The starting design was a 124-residue nanobody (VHH) directed at a DM2 domain-containing protein from Iris pallida. It had no settled position on the target, since modelling could not place it with confidence. Nothing here rests on binding measurements: every structure and every effect was computed.

Target sequence, possibly one domain of the protein: MYQYFLKFTCCCQTKGGSGGLSKVCSVLPELQAIVGEPTMARTQIVKQLWAYIRKNNLQDLANKRKIICSDELRLVFETNSTDMFKMNKLLAKHILPLERIKV

Starting nanobody: QVQLVESGGGLVQAGGSLRLSCAASERLDNMNSMGWFRQAPGKEREFVAAITEIAGIPDYADSVKGRFTISRDNNKNTISLQMNSLKPEDTAVYYCAAQDLYGDGDGDDYFDHWGQGTQVTVSS

Folding the sequences together gives this model.
């Protein structure tokens, strides 16, 4: 039996402290469908999210800051649309400590 | 933990130009977005321009489109706002703002870190 409880201080979820944005994190399945990998650093997750948004033309033509969610992205953001600056808050619950996903 | 320092504000006549700069204490690609907001006396703070740091996609308020240009220099950890064809209604305190990749700050819905502000005054 392995203790995953001691690993709640994930680089991706921890504020202040080390600021480990380059540390690899676990990606929940809904977000995996977008970014293509089960583990990824937070900076790479955001990069791949934007590649997905551009590839699928998800920015509203009249208001480029508005993101119109695809079916897959709606599973992550739990909304039909969001703002390109606010959407980062919606990612957080799909990014977990690396050790978490082995459970 | 990121600190933001604005510069470049001042007094300018209508039709003139100013360039604002904002220096960040951390690498820009550690941020999701950076941008500029402004607040005139007696008004609510309003969005001016922002840029996503990883994708480099800018956005502008309708009132400044075609006149203002946001840019970034990742080597110097700065963003800038080139303001052309300035109008008296552009008079405000301009704030640099940044959003962490976490997006879990206690500030406004969009941005977690704010500079002190720099005054821009456009005279008639």
């Amino acid at each position: 039996m392995y203790q995953y409880f001691l690993k709640f201080t994930c680089c991706c979820q921890t504020k202040g402290g080390s600021g480990g944005l380059s540390k690899v994190c676990s990606v929940l399945p809904e977000l995996q469908a977008i970014v293509g990998e089960p583990t990824m650093a937070r900076t790479q997750i955001v990069k791949q999210l934007w590649a997905y948004i551009r590839k699928n033309n998800l920015q509203d033509l009249a208001n480029k800051r508005k993101i119109i969610c695809s079916d897959e992205l709606r599973l992550v953001f739990e909304t039909n649309s969001t703002d390109m600056f606010k959407m980062n808050k919606l990612l957080a619950k799909h990014i977990l400590p690396l050790e978490r996903i082995k459970v | 933990q990121v600190q933001l320092v604005e510069s470049g504000g001042g007094l300018v006549q209508a039709g003139g130009s100013l360039r604002l700069s904002c220096a960040a204490s951390e690498r820009l690609d550690n941020m999701n977005s950076m941008g500029w907001f402004r607040q005139a006396p007696g008004k609510e703070r309003e969005f001016v321009a922002a840029i996503t740091e990883i994708a480099g996609i800018p956005d502008y308020a309708d009132s400044v489109k075609g006149r203002f240009t946001i840019s970034r220099d990742n080597n110097k950890n700065t963003i800038s706002l080139q303001m052309n064809s300035l109008k008296p209604e552009d008079t405000a305190v301009y704030y640099c703002a940044a959003q962490d990749l976490y997006g879990d700050g206690d500030g406004d819905d969009y941005f977690d870190h704010w500079g002190q502000g720099t005054q821009v005054t456009v005279s008639s």

Residues are numbered sequentially along each chain, not by an antibody scheme. Substitutions always refer to the nanobody. Each variant was built on and compared with the working design, meaning the best design up to that point.

## Variant 1

Versus the starting design, the D59R+G103E variant was predicted to be the weaker binder. The substitutions reversed a charge in CDR2 and put an acid in place of a flexible CDR3 glycine. Neither design could be placed reliably, so contacts offered no explanation. The starting design was kept.

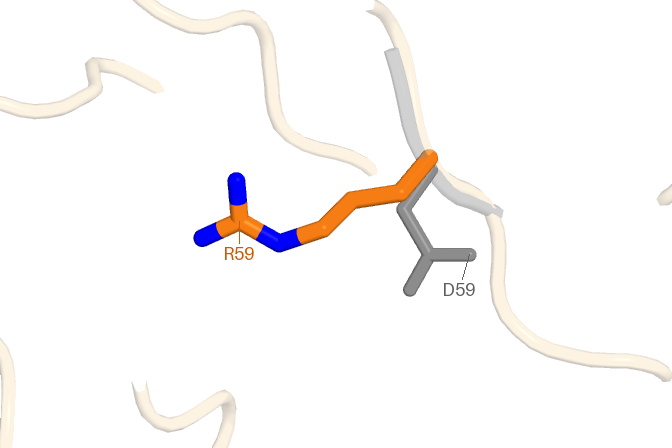
D59R with the old binder laid onto the new pose, the old side chain in gray and the new in orange; target residues would be blue, but none is close enough to be drawn. In every panel, a dashed line is a polar contact in that particular model; the description keeps to bonds found in a majority of the models.

## Variant 2

N30I+T52W+Q99E+Y110D, when placed in the working design, shifted predicted binding unfavorably. The set added hydrophobic bulk to CDR1 and CDR2 and negative charge to CDR3. There was still no dependable pose from which to read a cause, and it was dropped.

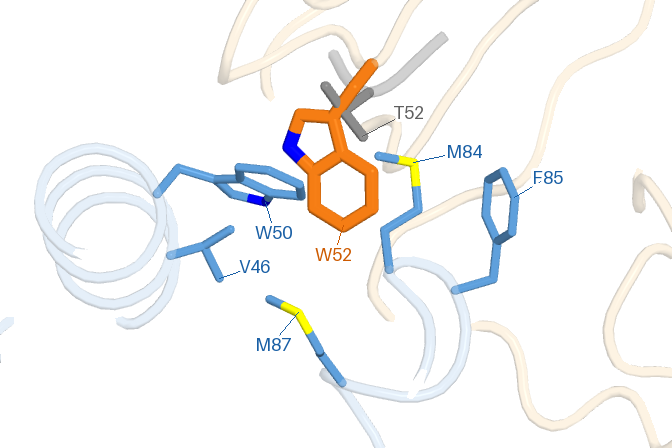
T52W with target V46, W50, M84, F85 and M87.

## Variant 3

Following T52I+A55V, predicted binding to the target was enhanced, and a defined pose emerged. In CDR2, the new I52 lay against target W50, M84 and F85, while V55 met target K47 and W50.

These target residues form a largely hydrophobic patch spanning a helix and a loop. Branched aliphatic side chains probably covered it better than a polar threonine and a small alanine could. The substitutions were not tested separately, and both entered the working design.

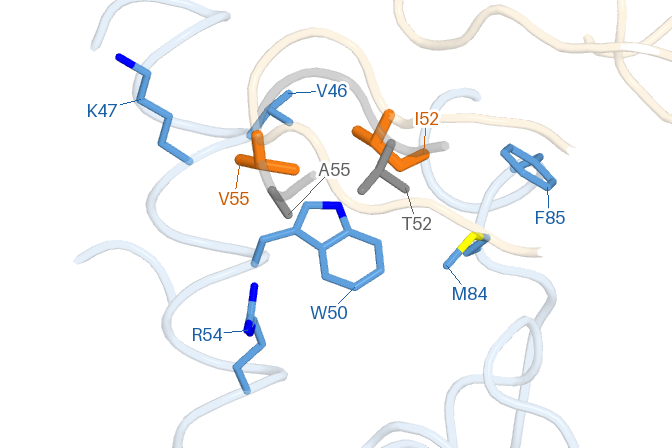
T52I+A55V with target V46, K47, W50, R54, M84 and F85.

## Variant 4

With Y102Q+G103S, both in CDR3, modelled binding worsened. The nanobody's Y102 had rested on target C11, T14 and L21 and hydrogen-bonded to the backbone of C12. Glutamine touched target C12 and R42 but lacked that bond. Position 103 only grazed target N88 and K89 in either form.

The lost ring contacts or the lost glycine flexibility could have been responsible. The pair was not kept.

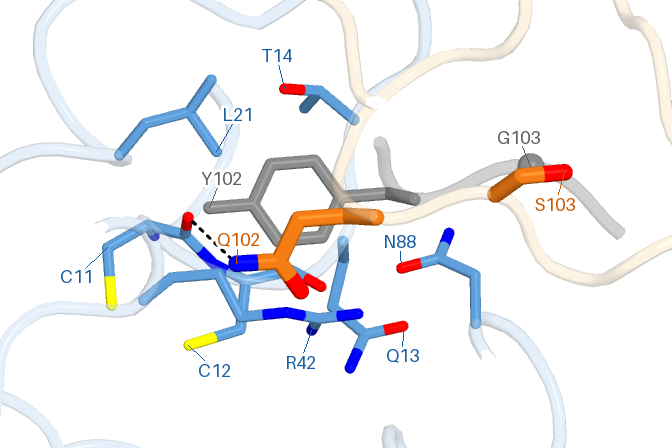
Y102Q+G103S with target C11, C12, Q13, T14, L21, R42 and N88.

## Variant 5

Predicted affinity following E26Y+I52Y+I57F+Y110R turned out much lower, and the pose became uncertain. The nanobody's E26 had made no consistent contact, but I52 and I57 had both leaned on target W50, and Y110 on target D83, F85 and K86.

Aromatic rings in CDR2 may have crowded the hydrophobic patch, and arginine at 110 would have faced the like charge of target K86. The working design stayed as it was.

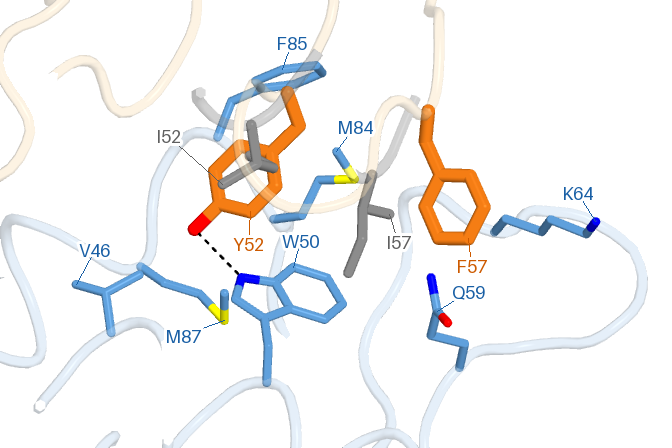
I52Y and I57F with target V46, W50, M84, F85 and M87.

## Variant 6

Carrying A50K+I57L, the modelled complex appeared far less stable than that of the working design and had no reliable pose. In CDR2, A50 had sat against target F85 and I57 against target W50.

A long, charged lysine in an alanine-sized space beside a phenyl ring seemed the likelier problem, though leucine's different branching could also have mattered. Both were discarded.

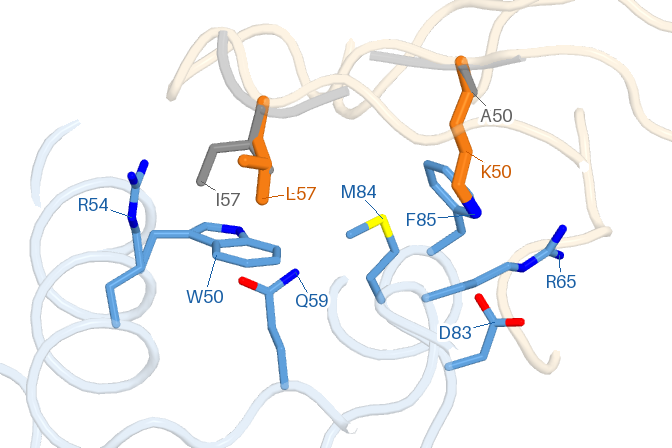
I57L+A50K, laid onto the earlier design's pose, with target W50, R54, R65, M84 and F85.

## Variant 7

Versus the working design, the D29V+S33W+L101K+D104W variant was predicted to be a far weaker binder, and it could no longer be placed with confidence. The nanobody's D29 and D104 had been peripheral. Its S33 had touched target F85, while L101 had lain on target L21 and R42, with backbone hydrogen bonds to R42 and N88.

Tryptophan may have been too large at 33, and lysine at 101 would have brought positive charge next to target R42. None was retained.

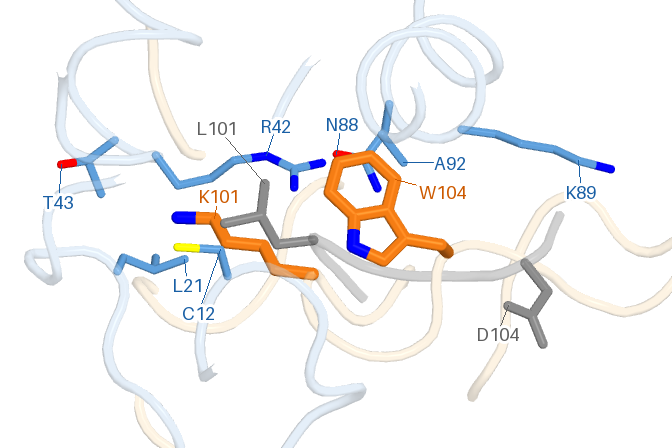
D104W and L101K, laid onto the earlier design's pose, with target L21, R42, N88, K89 and A92.

## Variant 8

N30F+S33T, when placed in the working design, left predicted binding about where it was. In CDR1, F30 made firmer contact with target L21 than the asparagine had, and T33 kept the serine's contact with target F85.

Elsewhere, the nanobody's I52 lost target F85, its D59 lost target R65 and its L101 lost target L21. Gains and losses may have cancelled, and the working design was unchanged.

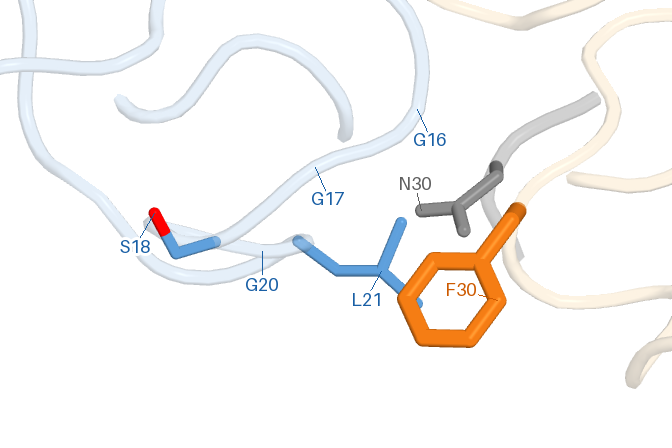
N30F with target G16, G17, S18, G20 and L21.

## Variant 9

Following V55I+L101T+Y102F+Y110F, predicted binding was reduced. I55 kept target W50 but lost K47. T101 kept its backbone hydrogen bond to target R42 but not to N88. F102, lacking a hydroxyl, gave up the bond to target C12 and moved onto target R42, V46, L91 and I95. F110 had the same neighbours as the tyrosine.

The new hydrophobic contacts apparently did not repay what was lost, and the set was left behind.

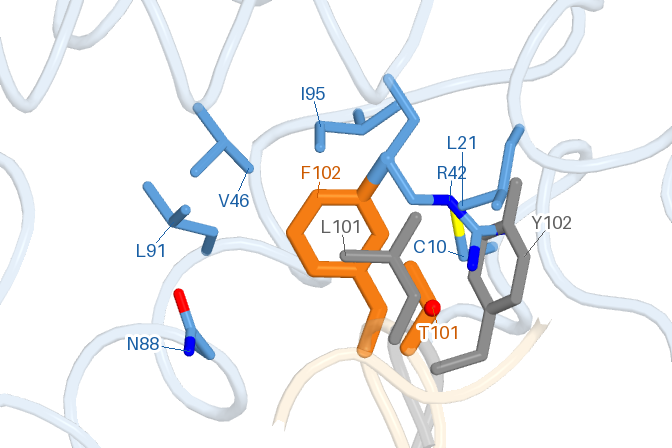
Y102F and L101T with target C10, L21, R42, V46, N88, L91 and I95.

## Variant 10

With N32Y+Y102Q, modelled binding improved greatly. In CDR1, N32 had reached only target N88. Tyrosine there lay against target V46, F85 and N88 and hydrogen-bonded to W50 and the backbone of M84. Q102 touched target C12, Q13 and L21 without the earlier hydrogen bond, and the nanobody's Y110 lost target D83.

Y32 was the likelier source of the gain, since its ring filled hydrophobic space while its hydroxyl found polar partners. Y102Q had also appeared in the weaker variant 4, although neither substitution was tested alone. Both were carried forward.

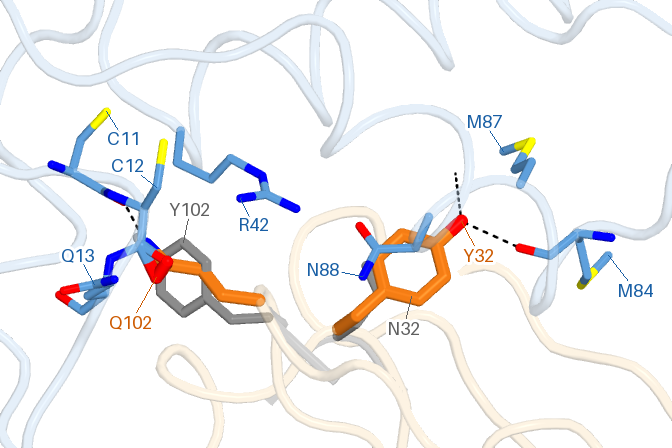
N32Y+Y102Q with target C11, C12, Q13, R42, M84, M87 and N88.

## Variant 11

Predicted affinity following Y32F+D100M turned out essentially unchanged. F32 lost the hydrogen bonds to target W50 and M84, but stayed on target V46, F85 and N88 and added M87. In CDR3, M100 made a backbone hydrogen bond to target N88, which the aspartate had only brushed, and the nanobody's G107 gained one to target K89.

Either the ring mattered more than the hydroxyl at 32, or the CDR3 bonds compensated. The working design kept Y32 and D100.

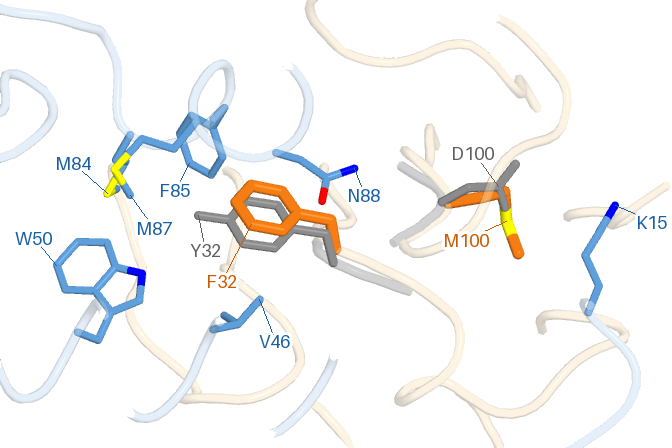
Y32F+D100M with target K15, V46, W50, M84, F85, M87 and N88.

## Variant 12

Carrying Y32L+S33Y, the modelled complex appeared less stable than that of the working design. L32 held only target V46 and N88, while Y33 lay on target W50 and F85 and took over the hydrogen bonds to W50 and M84.

The pose shifted, and the nanobody's I52 came off target M84 and F85 and its V55 off target W50. Its D59 gained a salt bridge with target R54 and its Y110 regained target D83, but its K65 approached the like-charged target K64. Moving the tyrosine along by one position seemed to displace CDR2 from the patch. The pair was dropped.

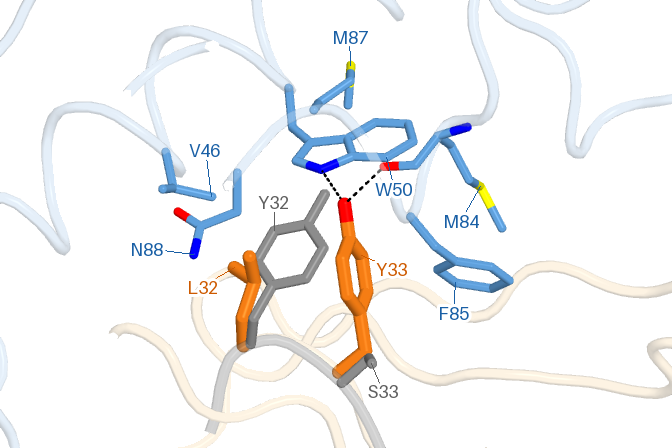
Y32L+S33Y with target V46, W50, M84, F85, M87 and N88.

## Variant 13

Versus the working design, the Y32I+L101I variant was expected to bind far more weakly. Of the tyrosine's partners, I32 retained only target N88. I101 touched target G20, L21 and R42 but lacked the leucine's backbone hydrogen bonds. The pose moved, and the nanobody's Q99 gained a hydrogen bond to target N88.

As in variant 12, an aliphatic residue at 32 did not reproduce the ring's contacts, which may have unseated CDR3 as well. Neither substitution was adopted.

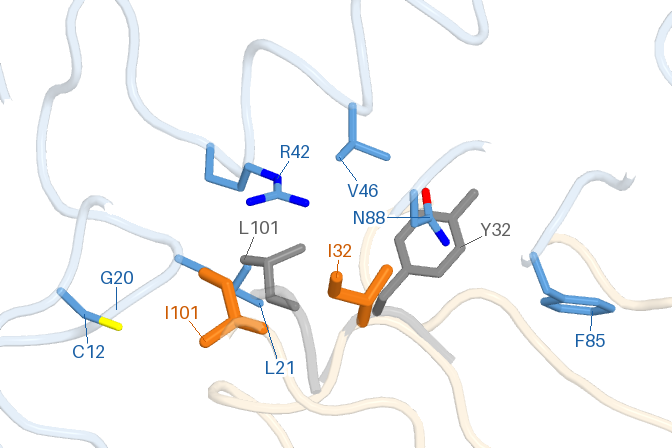
Y32I+L101I with target C12, G20, L21, R42, V46, F85 and N88.

## Variant 14

D29E+N30S+L101I+Y110P, when placed in the working design, shifted predicted binding favorably. E29 remained marginal, and S30 kept the contact with target L21. I101 preserved the backbone hydrogen bonds to target R42 and N88, while its side chain moved from target L21 and R42 onto T43 and V46. P110 stayed against target F85 and K86.

The nanobody's Q102 gained a hydrogen bond to the backbone of target G20, and its D109 a backbone bond to target K89, though its V55 lost target K47. Proline may have stiffened CDR3 in a useful shape, but no substitution could be credited alone. The result also pointed to the loss of Y32 as the main trouble in variant 13. All four joined the working design.

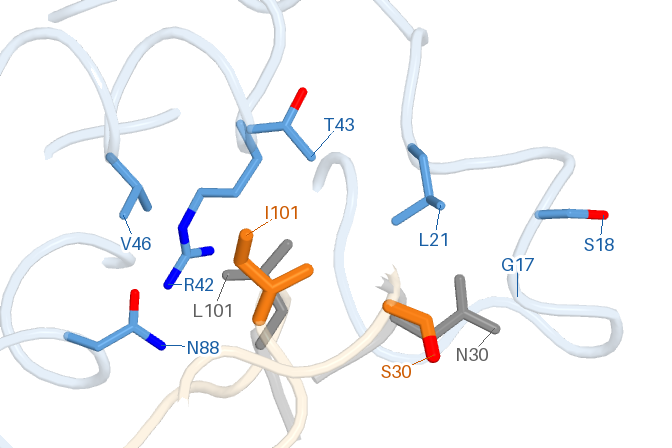
L101I and N30S with target G17, S18, L21, R42, T43, V46 and N88.

## Variant 15

Following R27L+Y32G+I54F+P110R, predicted binding was sharply reduced, and no trustworthy pose remained. The nanobody's R27 had been at the fringe, but I54 had rested on target V46 and K47, and P110 on target F85 and K86.

Glycine at 32 removed the whole tyrosine side chain, a plausible cause in itself. Extra bulk at 54 and arginine beside target K86 may have added to the cost. The set was discarded.

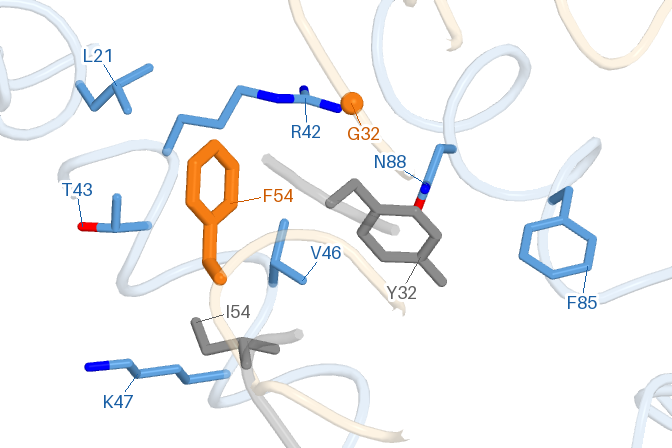
I54F and Y32G with target L21, R42, T43, V46, K47, F85 and N88.

## Variant 16

With Q99M+D108T, both in CDR3, modelled binding worsened. Q99 had hydrogen-bonded to target N88 and the backbone of F85 and had touched K89, whereas methionine merely lay against F85. D108 had skimmed target K86, and threonine made no lasting contact.

The nanobody's I101 gained contact with target R42, but its D109 lost the bond to target K89, and its P110 and F111 left target F85. The glutamine amide probably helped hold this stretch of the loop in place. The pair was not kept.

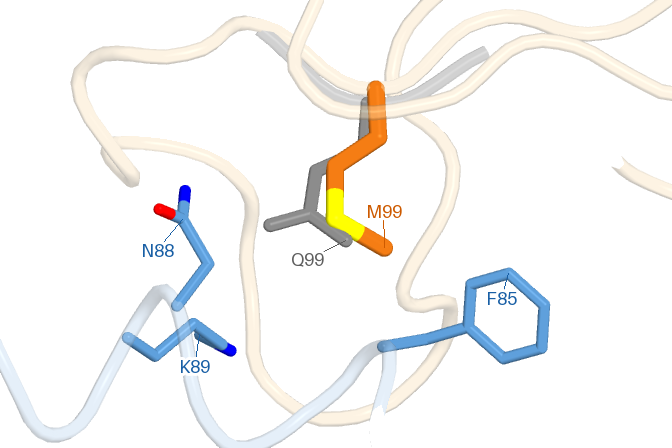
Q99M with target F85, N88 and K89.

## Variant 17

Predicted affinity following I101R+P110Y turned out much lower. R101 hydrogen-bonded to the backbone of target T14 and kept the backbone bond to R42, but lost target N88, T43 and V46. Y110 touched target K86 but not F85.

The nanobody's Y32 lost its bond to target W50, its Q102 the bond to target G20, and its S30 the contact with target L21. New contacts from V55 and Q99 did not compensate. As with lysine in variant 7, positive charge beside target R42 was a likely liability. The working design was unchanged.

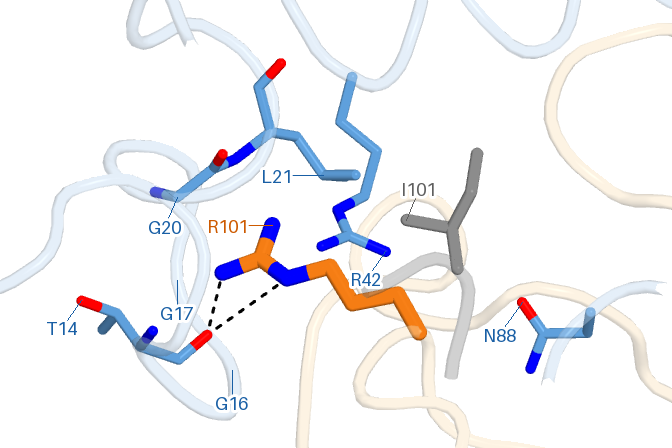
I101R with target T14, G16, G17, G20, L21, R42 and N88.

## Variant 18

Carrying S33R+I54T+D104L+D109T, the modelled complex appeared far less stable than that of the working design, and its pose was unresolved. Arginine replaced a small residue next to target F85, and threonine reduced the hydrophobic surface facing target V46 and K47.

The two aspartates had lain near target K89, D104 loosely and D109 through a backbone hydrogen bond, so a favorable charge pairing may also have gone. The causes could not be separated, and nothing was retained.

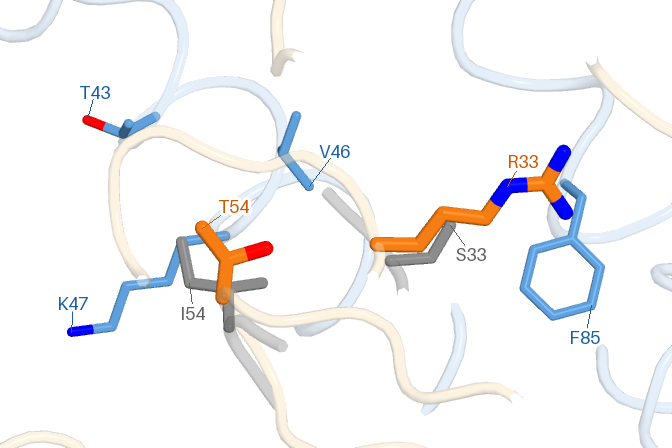
I54T and S33R with target T43, V46, K47 and F85.

## Variant 19

Versus the working design, the I51V+I52T+Q102R+F111M variant was predicted to be a much weaker binder. V51 lost a faint contact with target F85. T52, the original residue, kept target W50 but lost M84 and F85. R102 gave up the hydrogen bonds to the backbone of target C11 and G20, instead touching C12 and Q13 and bonding to R42 through its own backbone. M111 stayed on target F85.

The nanobody's Y32 and P110 also left target F85, although its Q99 gained contact there. Thinner coverage of that ring plausibly contributed to the drop, and the variant was set aside.

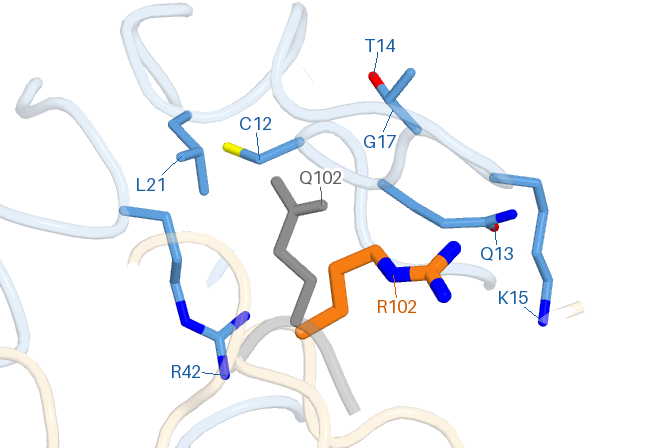
Q102R with target C12, Q13, T14, K15, G17, L21 and R42.

## The resulting design

The best design overall was variant 14, which carried D29E+N30S+N32Y+T52I+A55V+L101I+Y102Q+Y110P relative to the start. It was predicted to bind far better than the starting design, with a confidently modelled interface.

Final nanobody: QVQLVESGGGLVQAGGSLRLSCAASERLESMYSMGWFRQAPGKEREFVAAIIEIVGIPDYADSVKGRFTISRDNNKNTISLQMNSLKPEDTAVYYCAAQDIQGDGDGDDPFDHWGQGTQVTVSS

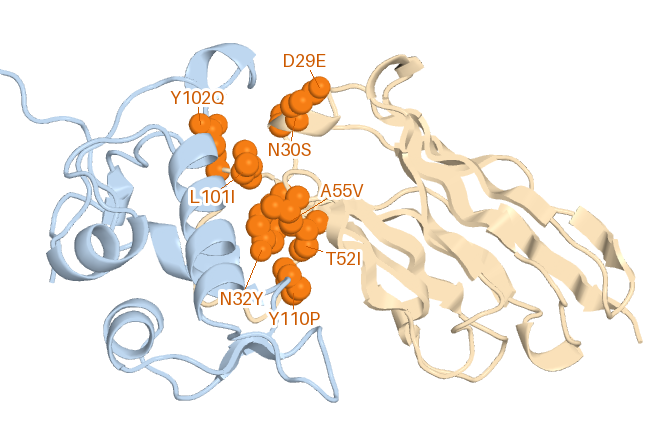
The whole final complex, with the target in pale blue, the binder in pale orange and the side chains that differ from the start as orange spheres.

## What the target wants from a binder

The predictions favored close coverage of the hydrophobic patch formed by target V46, W50, M84 and F85. On the nanobody, this meant an aromatic ring at 32, either tyrosine or, alongside D100M, phenylalanine. It also meant branched aliphatic residues at 52, 54, 55 and 57, and small residues at 33 and 50. At the edge of the patch, the nanobody's D59 formed a salt bridge with target R65, against which framework F47 also rested.

In CDR3, the predictions favored a loop that could hydrogen-bond to target R42, N88 and K89, largely through its backbone. Glutamine suited position 99, and isoleucine or leucine suited 101. Q102 reached the backbone of target C11 and G20, P110 and F111 lay against target F85, and D112 paired with the charge of target K89.

The predictions disfavored losing the ring at 32, large residues at 33 or 50, aromatic replacements at 52, 54 or 57, and positive charge at 101, 102 or 110, near target R42 and K86. Every variant combined several substitutions, so these preferences remain inferences about individual positions.